Side-chain changes in an antibody Fv designed against a DUF4145 protein

The target was a bacterial protein containing a DUF4145 domain. Its site was largely helical, combining a stretch near the N terminus, where lysines lay among hydrophobic residues, with an acidic and hydrophobic stretch near the C terminus.

Target sequence: MDKEFLKEAVDCFEIGANRAAIIMTWILAMDHLFAYILAHKLTDFNEALSKDKGVKISSVFQRDDFSEIKETKFIELCRAAGIISNDVRKILDQKLGTRNSCAHPSGVTVNKSKVIDFIEDLVANIILKFPV

Starting Fv: VH: EVQLVQSGAEVKKPGSSVKVSCKASGGISSEYTISWVRQAPGQGLEWMGGIFSMYGLLNYAQKFQGRVTITADESTSTAYMELSSLRSEDTAVYYCARLSVQDLSGISWGQGTLVTVSS VL: NFMLTQPHSVSESPGKTVTISCTRSSGTIRPEYLYWYQQRPGSAPTTVIYRGTERSSGVPDRFSGSIDSSSNSASLTISGLKTEDEADYYCQSFLLIFLRRVFGGGTKLTVL

Predicted starting complex, target first:
Amino acid sequence: MDKEFLKEAVDCFEIGANRAAIIMTWILAMDHLFAYILAHKLTDFNEALSKDKGVKISSVFQRDDFSEIKETKFIELCRAAGIISNDVRKILDQKLGTRNSCAHPSGVTVNKSKVIDFIEDLVANIILKFPV
Amino acid sequence: EVQLVQSGAEVKKPGSSVKVSCKASGGISSEYTISWVRQAPGQGLEWMGGIFSMYGLLNYAQKFQGRVTITADESTSTAYMELSSLRSEDTAVYYCARLSVQDLSGISWGQGTLVTVSS
Amino acid sequence: NFMLTQPHSVSESPGKTVTISCTRSSGTIRPEYLYWYQQRPGSAPTTVIYRGTERSSGVPDRFSGSIDSSSNSASLTISGLKTEDEADYYCQSFLLIFLRRVFGGGTKLTVL
């Protein structure tokens, strides 16, 4: 379990920094998936990536290479590669929408209940489902 | 097999405090959560609070906020729950329960501690 | 915050099958966090089903758990009912990181 990032997300929540907690948790979930792919699914991911003409790179070899792929495309590639189920893809699309709203200065207010659900959903569906 | 052993039954006066202990033979170390749950006579299970020592996480049910204190002593493998300002409606069996975070493989329950609050 | 709703009681004859429902009021059921307990009078609860469908050690295979995403509910099914199955049954979900546990109201099973 990614102990330090998770503690920081909870700390943000406890002081009322709700948007920060959402953003931190999203970063944790993406970081976890990158590690999982690098360790267990790299060939499958790179095969799907090589067929996509809209991305600057044709393969990943290390963690920083994922920064070249927009998050919406990354989720799409994970589904195309068979790494995530369609149900997990839908969850990630929804959570990405929430993260994007939190990153906008005039974005929607996020209550404590929404932060709790965001954290618990990503832990259950990403952190626990894809063990590195 | 993990065994959780709780302190014995107590009879308390209204307005006093009770501190129930829960010793886990397999430890209460960093990969476990400890929860405290009570059951009034003829009633269902009611969550009071929990602790996850590894992350310094602690949470209480709103109903008990301000009256309950949960602590853990890793050196003795013992968790504690203290409930203050006791009332007659606090008469219940108090349980501790331990969850392994790594595999979520069920929950181990203590045997329960009857706390009776009467004048 | 959410609630788990169970029927107050169910009854059935020995050898028959019962199903006890557990419906979550808001937010989506997380199978990994869904548990069932059996509690006999005067005893602590014991875990029957963990992680939605996994049977605890020593629990007969006539006990099974299932999740229905479309109705946002879980079920405990007991086939081949025996008189020793008479007990209170609780479903529970939790928040792992926020440490909260949510119990259903409990279902009294009578075997007649």
């Amino acid at each position: 379990m990614d102990k330090e990032f998770l503690k920081e997300a909870v700390d943000c929540f406890e002081i009322g920094a709700n948007r920060a907690a959402i953003i931190m948790t999203w970063i944790l979930a993406m970081d976890h998936l990158f590690a999982y792919i690098l360790a267990h699914k790299l060939t499958d991911f790179n095969e799907a990536l090589s067929k996509d003409k809209g991305v600057k790179i044709s393969s990943v070899f290390q963690r920083d290479d994922f920064s070249e792929i927009k998050e919406t495309k990354f989720i799409e590639l994970c589904r195309a590669a068979g790494i995530i189920s369609n149900d997990v893809r839908k969850i990630l699309d929804q959570k990405l929408g929430t993260r994007n709203s939190c990153a906008h200065p005039s974005g929607v207010t996020v209550n404590k209940s929404k932060v709790i659900d965001f954290i618990e959903d990503l832990v259950a569906n990403i952190i626990l489902k894809f063990p590195v | 097999e993990v065994q959780l052993v709780q302190s014995g039954a107590e009879v308390k006066k209204p307005g006093s405090s009770v501190k129930v202990s829960c010793k886990a033979s397999g430890g209460i170390s960093s990969e476990y959560t400890i929860s405290w749950v009570r059951q009034a006579p003829g009633q269902g299970l009611e969550w009071m609070g929990g602790i996850f020592s590894m992350y310094g996480l602690l949470n209480y049910a709103q109903k008990f906020q301000g009256r309950v204190t949960i602590t853990a002593d890793e050196s003795t493998s013992t968790a504690y729950m203290e409930l203050s300002s006791l009332r007659s409606e606090d008469t219940a069996v108090y349980y501790c329960a331990r969850l392994s975070v790594q595999d979520l493989s069920g929950i181990s329950w203590g045997q329960g501690t009857l706390v009776t609050v009467s004048s | 915050n959410f609630m788990l709703t169970q029927p107050h009681s169910v009854s059935e004859s020995p050898g028959k099958t019962v199903t006890i429902s557990c419906t979550r009021s808001s937010g989506t059921i997380r199978p990994e966090y869904l548990y069932w307990y059996q509690q006999r009078p005067g005893s602590a609860p014991t875990t029957v089903i963990y992680r939605g469908t996994e049977r605890s050690s020593g629990v007969p295979d006539r006990f099974s758990g299932s999740i229905d995403s479309s109705s946002n509910s879980a079920s405990l099914t007991i086939s081949g009912l025996k008189t020793e199955d008479e007990a209170d049954y609780y479903c529970q979900s939790f928040l792992l990181i926020f440490l909260r546990r949510v119990f259903g109201g409990g279902t009294k099973l009578t075997v007649l």

All structures and binding outcomes here came from computation, and none was measured. Numbering is sequential along each chain. Binder residues are marked heavy or light, and unmarked residues belong to the target.

At the start, light CDR3 made backbone hydrogen bonds to E120 and laid hydrophobic side chains against L6, F13, I116 and I119. Light CDR1 met D117, E120 and D121, while the heavy chain reached K3, V10 and L128. Each step altered the template, meaning the best design so far, and was judged against it.

1. The variant with light Y33F and light I97E looked like a worse binder than the template in the prediction. Light Y33, in CDR1, had hydrogen-bonded to E120, whereas phenylalanine, lacking the hydroxyl, only rested against E120 and V123. Light I97, in CDR3, had contacted L6, I119 and E120, but glutamate merely grazed V10, and the pose shifted. Either the lost hydroxyl or an acid placed near E120 could have been responsible.

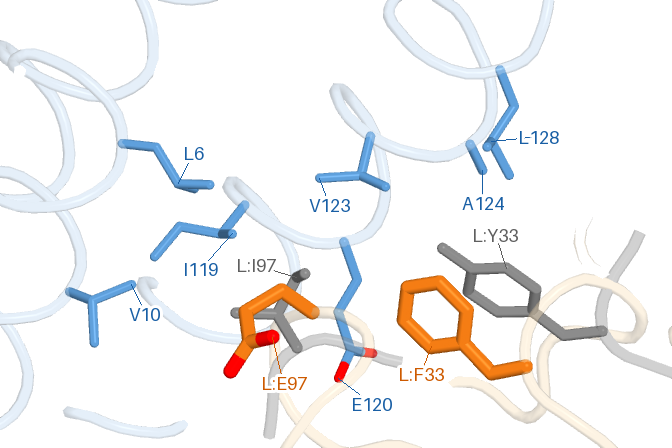
Light Y33F and light I97E near L6, V10 and E120, with old side chains in gray, new ones in orange and target residues in blue. These views use one predicted model apiece and draw its polar contacts as dashes; the discussion ignores those that don't recur across predictions.

2. Variant light F98M behaved in the model as a severely compromised binder. The CDR3 ring had lain against F13, I116, I119 and E120, with its backbone bonded to E120. With methionine, the complex could not be placed reliably. A slender, flexible chain was probably a poor substitute for a broad ring on this patch.

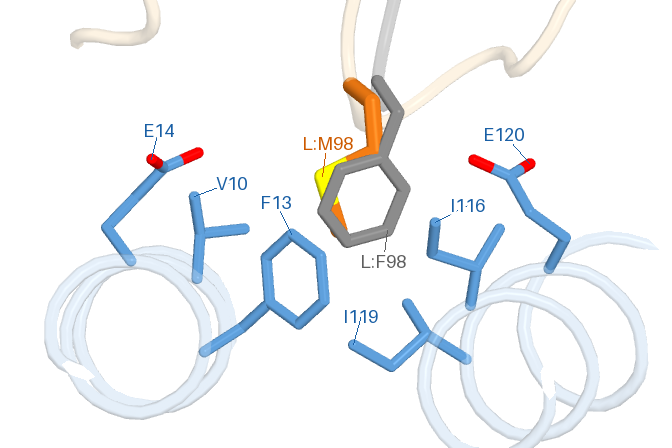
Light F98M beside F13, I116, I119 and E120.

3. As far as predicted binding went, heavy G56D was beneficial, and it entered the template. The CDR2 glycine had made no lasting contact, and aspartate only brushed K7. A negative charge near the target's lysines, or a less flexible loop, may have helped, although so faint a contact did not settle the cause.

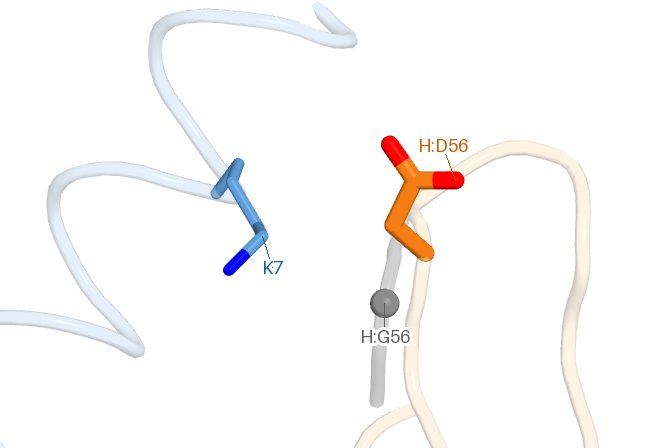
Heavy G56D near K7.

4. The light L96F variant looked like a far worse binder than the template when modelled. This CDR3 leucine had bonded to E120 through its backbone, which phenylalanine could in principle also do, yet no dependable pose emerged. The side chain may therefore have mattered for the shape of the loop.

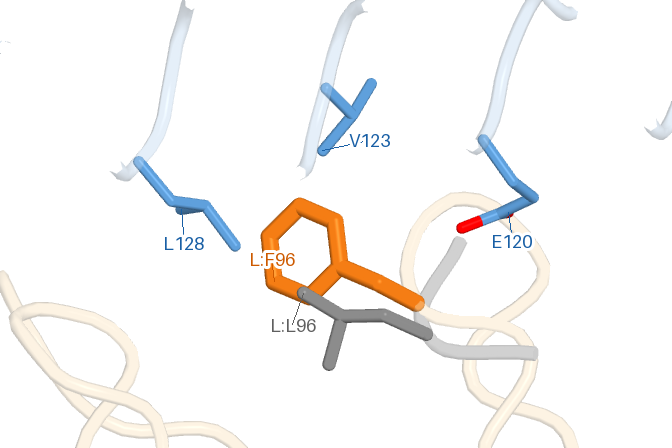
Light L96F with E120, V123 and L128.

5. Variant light L95R was computed to be a compromised binder. Arginine kept this CDR3 position's contacts with I116 and E120 and added salt bridges to D117 and E120. However, light Y33 lost its hydrogen bond to E120 and its contact with A124, and heavy-chain contacts rearranged. The new charge pairs apparently did not repay the disturbance around them.

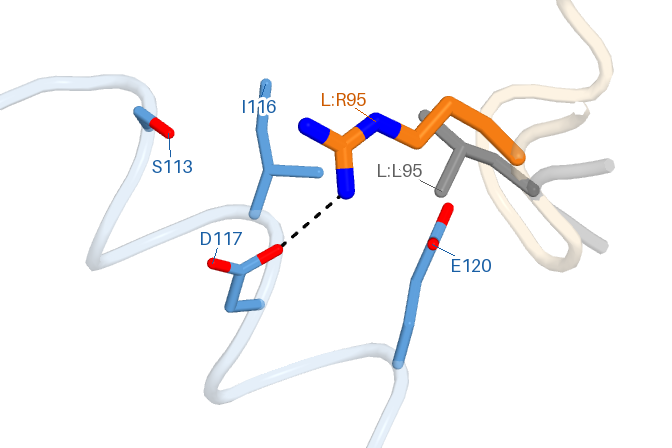
Light L95R beside I116, D117 and E120.

6. For predicted binding, heavy I28T with light R30K was neutral, and the template stayed as it was. Heavy position 28, in CDR1, had no persistent contact with either side chain. Light R30 had bridged both D117 and D121, while lysine paired with D121 alone, and heavy D56 settled against K7. One salt bridge seemed sufficient in this combination.

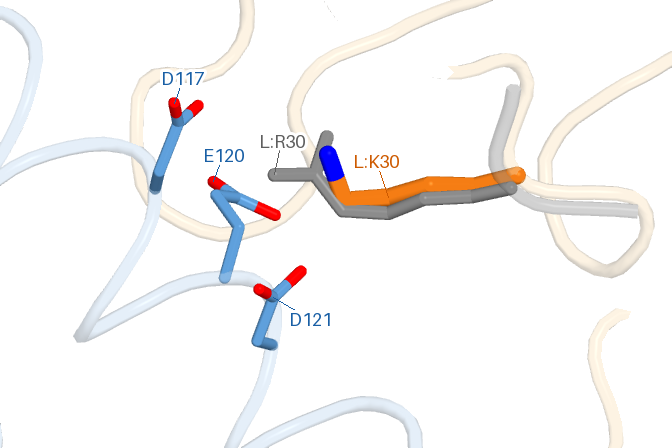
Light R30K with D117, E120 and D121.

7. The heavy M54Y variant looked like a better binder in the prediction and became the template. In CDR2, methionine had offered K3 a backbone hydrogen bond, whereas tyrosine lay against both K3 and K7. Lysine has a long hydrocarbon stem, and an aromatic face plausibly covered these stems well.

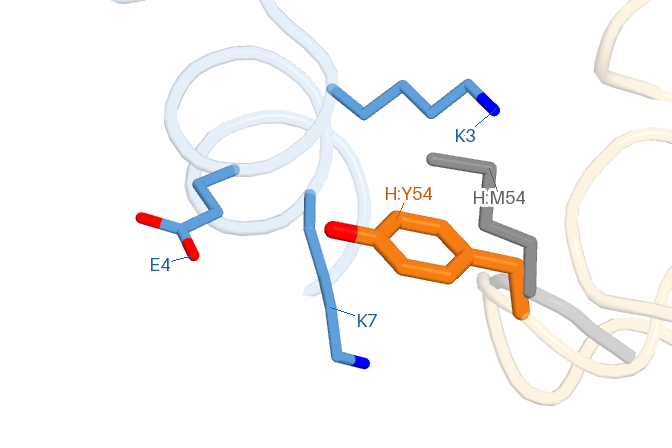
Heavy M54Y near K3, E4 and K7, with the old binder laid onto the new pose.

8. Variant heavy L57H behaved as a badly compromised binder in the model. The CDR2 leucine had touched V10 and E14, while histidine met L6 and V10 in a displaced pose. Light Y33 and light L96 both lost their hydrogen bonds to E120. The rigid, polar ring may have fitted only by moving the Fv, at a cost that new contacts elsewhere did not offset.

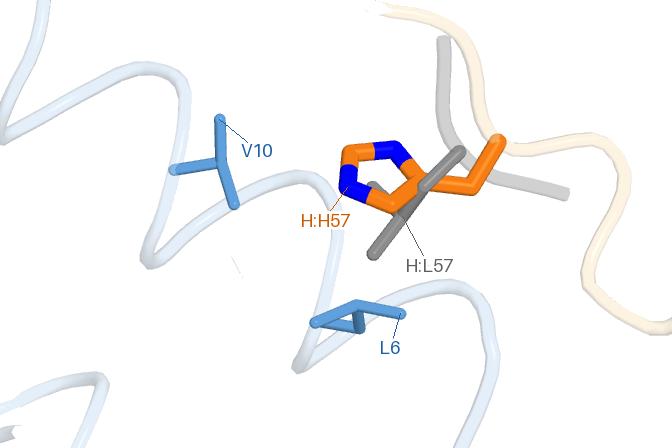
Heavy L57H near L6 and V10, with the old binder superimposed on the new pose.

9. As for expected binding, heavy Y54W with light I97R was strongly detrimental. Tryptophan exchanged the packing against K3 and K7 for a backbone bond to K3. Arginine formed a salt bridge with E120 but gave up isoleucine's contact with L6. The pose moved, and light R30 parted from D121. Neither change could be blamed alone, though both charged replacements of light I97 had now appeared in poorer designs.

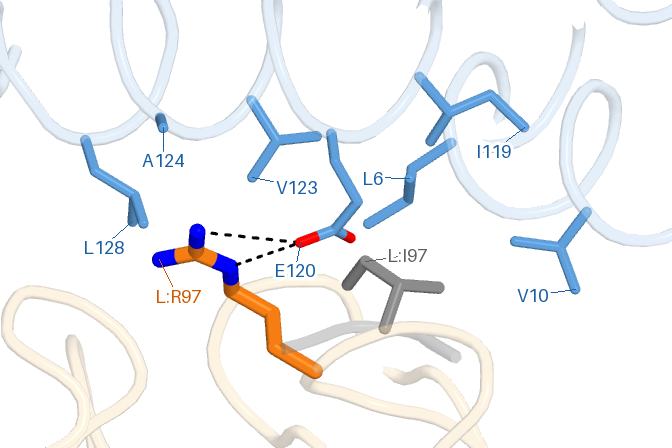
Light I97R among L6, V10, I119 and E120.

10. The light R30H variant was predicted to bind worse than the template. Arginine's salt bridges to D117 and D121 gave way to a glancing contact with D121. Histidine is shorter than arginine or lysine and mostly uncharged, which suggested that this acidic patch called for both reach and positive charge.

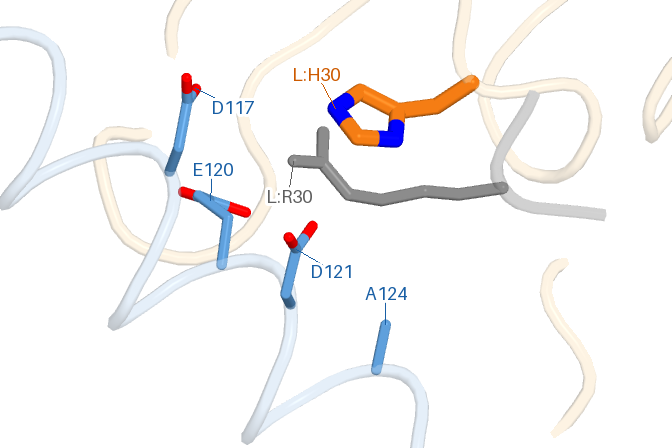
Light R30H with D117, E120, D121 and A124.

11. The variant with heavy L57R and light Y33K behaved in the model as a binder equivalent to the template, and was not kept. Arginine replaced packing against V10 and E14 with a salt bridge to E14. Lysine likewise replaced tyrosine's hydrogen bond and packing with a salt bridge to E120. These flexible cations may have recovered in charge pairing what they lost in packing, or one change may have masked the other.

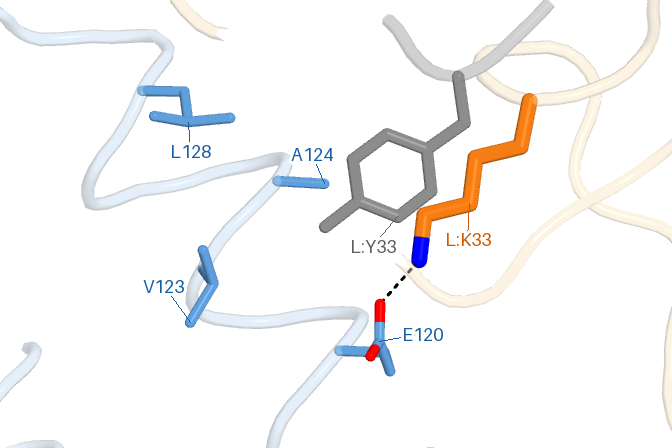
Light Y33K beside E120, V123 and A124.

12. In terms of computed binding, heavy V101W was strongly detrimental. The CDR3 valine had only skimmed L128, whereas tryptophan reached L6 in an altered pose, and light Y33 and light L96 lost their bonds to E120. The large ring probably could not be accommodated without reseating the Fv, so a sparse contact had been no guarantee of spare room.

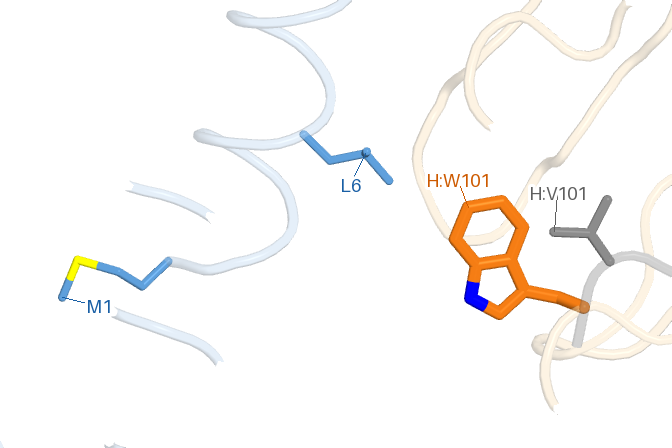
Heavy V101W near M1 and L6.

13. The variant with light Y33V and light L96Y looked like a far worse binder than the template in the prediction. The short valine no longer held E120 or A124. The new tyrosine found M1, V123 and I127, but the pose shifted, and light positions 96 and 97 lost their backbone bonds to E120. Added packing seemed a poor exchange for those bonds, though the two changes were not separated.

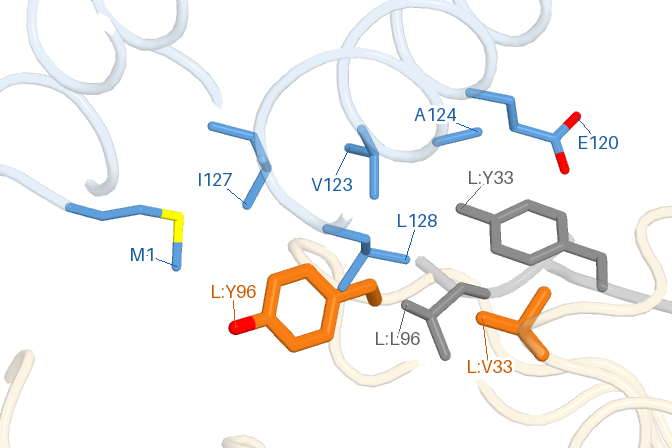
Light Y33V and light L96Y among M1, E120, V123, A124 and I127.

14. The variant with heavy E31D and heavy Y55F behaved as an improved binder in the model, and both changes joined the template. In CDR1, glutamate had by now been scarcely in contact with K3, and the shorter aspartate formed a salt bridge to it. In CDR2, phenylalanine kept tyrosine's contacts with L6, K7 and V10. Better charge pairing, removal of a hydroxyl from a largely nonpolar patch, or both could have supplied the gain.

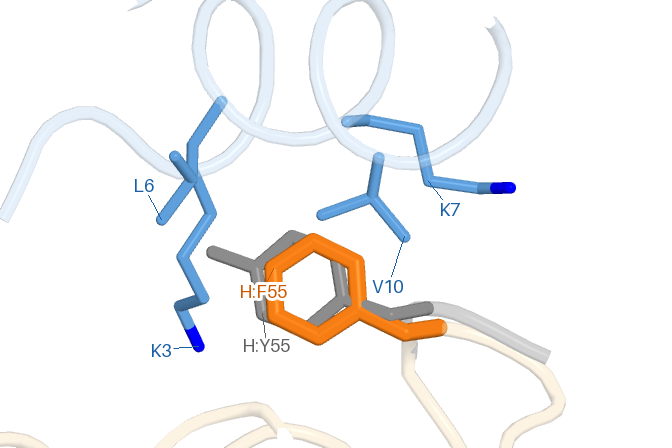
Heavy Y55F with K3, L6, K7 and V10.

15. As far as predicted binding went, light L96I was strongly detrimental. The backbone bond to E120 survived, but heavy Y54, heavy F55 and heavy L57 lost contact with K7, V10 and E14, respectively. The local contacts did not explain so large an effect. As with the aromatic replacements, a departure from leucine's shape may have altered how the loop seated the Fv.

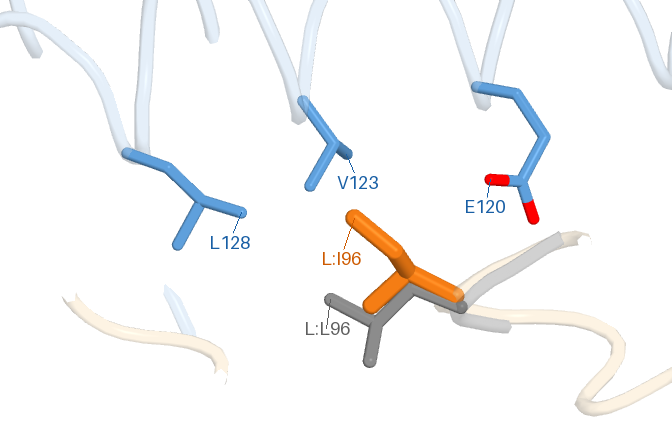
Light L96I with E120, V123 and L128.

The best design was the template from step 14, carrying heavy E31D, heavy M54Y, heavy Y55F and heavy G56D with the light chain unchanged. It was predicted to bind far better than the starting Fv, and its interface was modelled with confidence.

Final Fv: VH: EVQLVQSGAEVKKPGSSVKVSCKASGGISSDYTISWVRQAPGQGLEWMGGIFSYFDLLNYAQKFQGRVTITADESTSTAYMELSSLRSEDTAVYYCARLSVQDLSGISWGQGTLVTVSS VL: NFMLTQPHSVSESPGKTVTISCTRSSGTIRPEYLYWYQQRPGSAPTTVIYRGTERSSGVPDRFSGSIDSSSNSASLTISGLKTEDEADYYCQSFLLIFLRRVFGGGTKLTVL

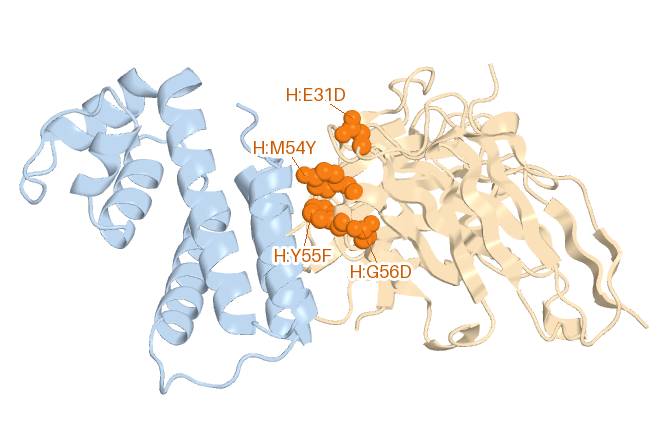
The final complex, with the target in pale blue, the binder in pale orange and side chains that differ from the start as orange spheres.

The predictions favored a binder anchored on E120 through the backbone of light L96, light I97 and light F98 and the hydroxyl of light Y33. They preferred leucine at light 95 and 96, a hydrophobic residue at light 97, an aromatic ring at light 98, and a long cation at light 30 facing D117 and D121. On the heavy chain, they favored aspartates at 31 and 56 near the target's lysines, aromatic rings at 54 and 55 across the N-terminal helix, and leucine at 57, where arginine was tolerated alongside light Y33K. They disfavored new charges or altered shapes in light CDR3, histidine at light 30 or heavy 57, a bulky ring at heavy 101, and contacts gained at the expense of the bonds anchoring E120.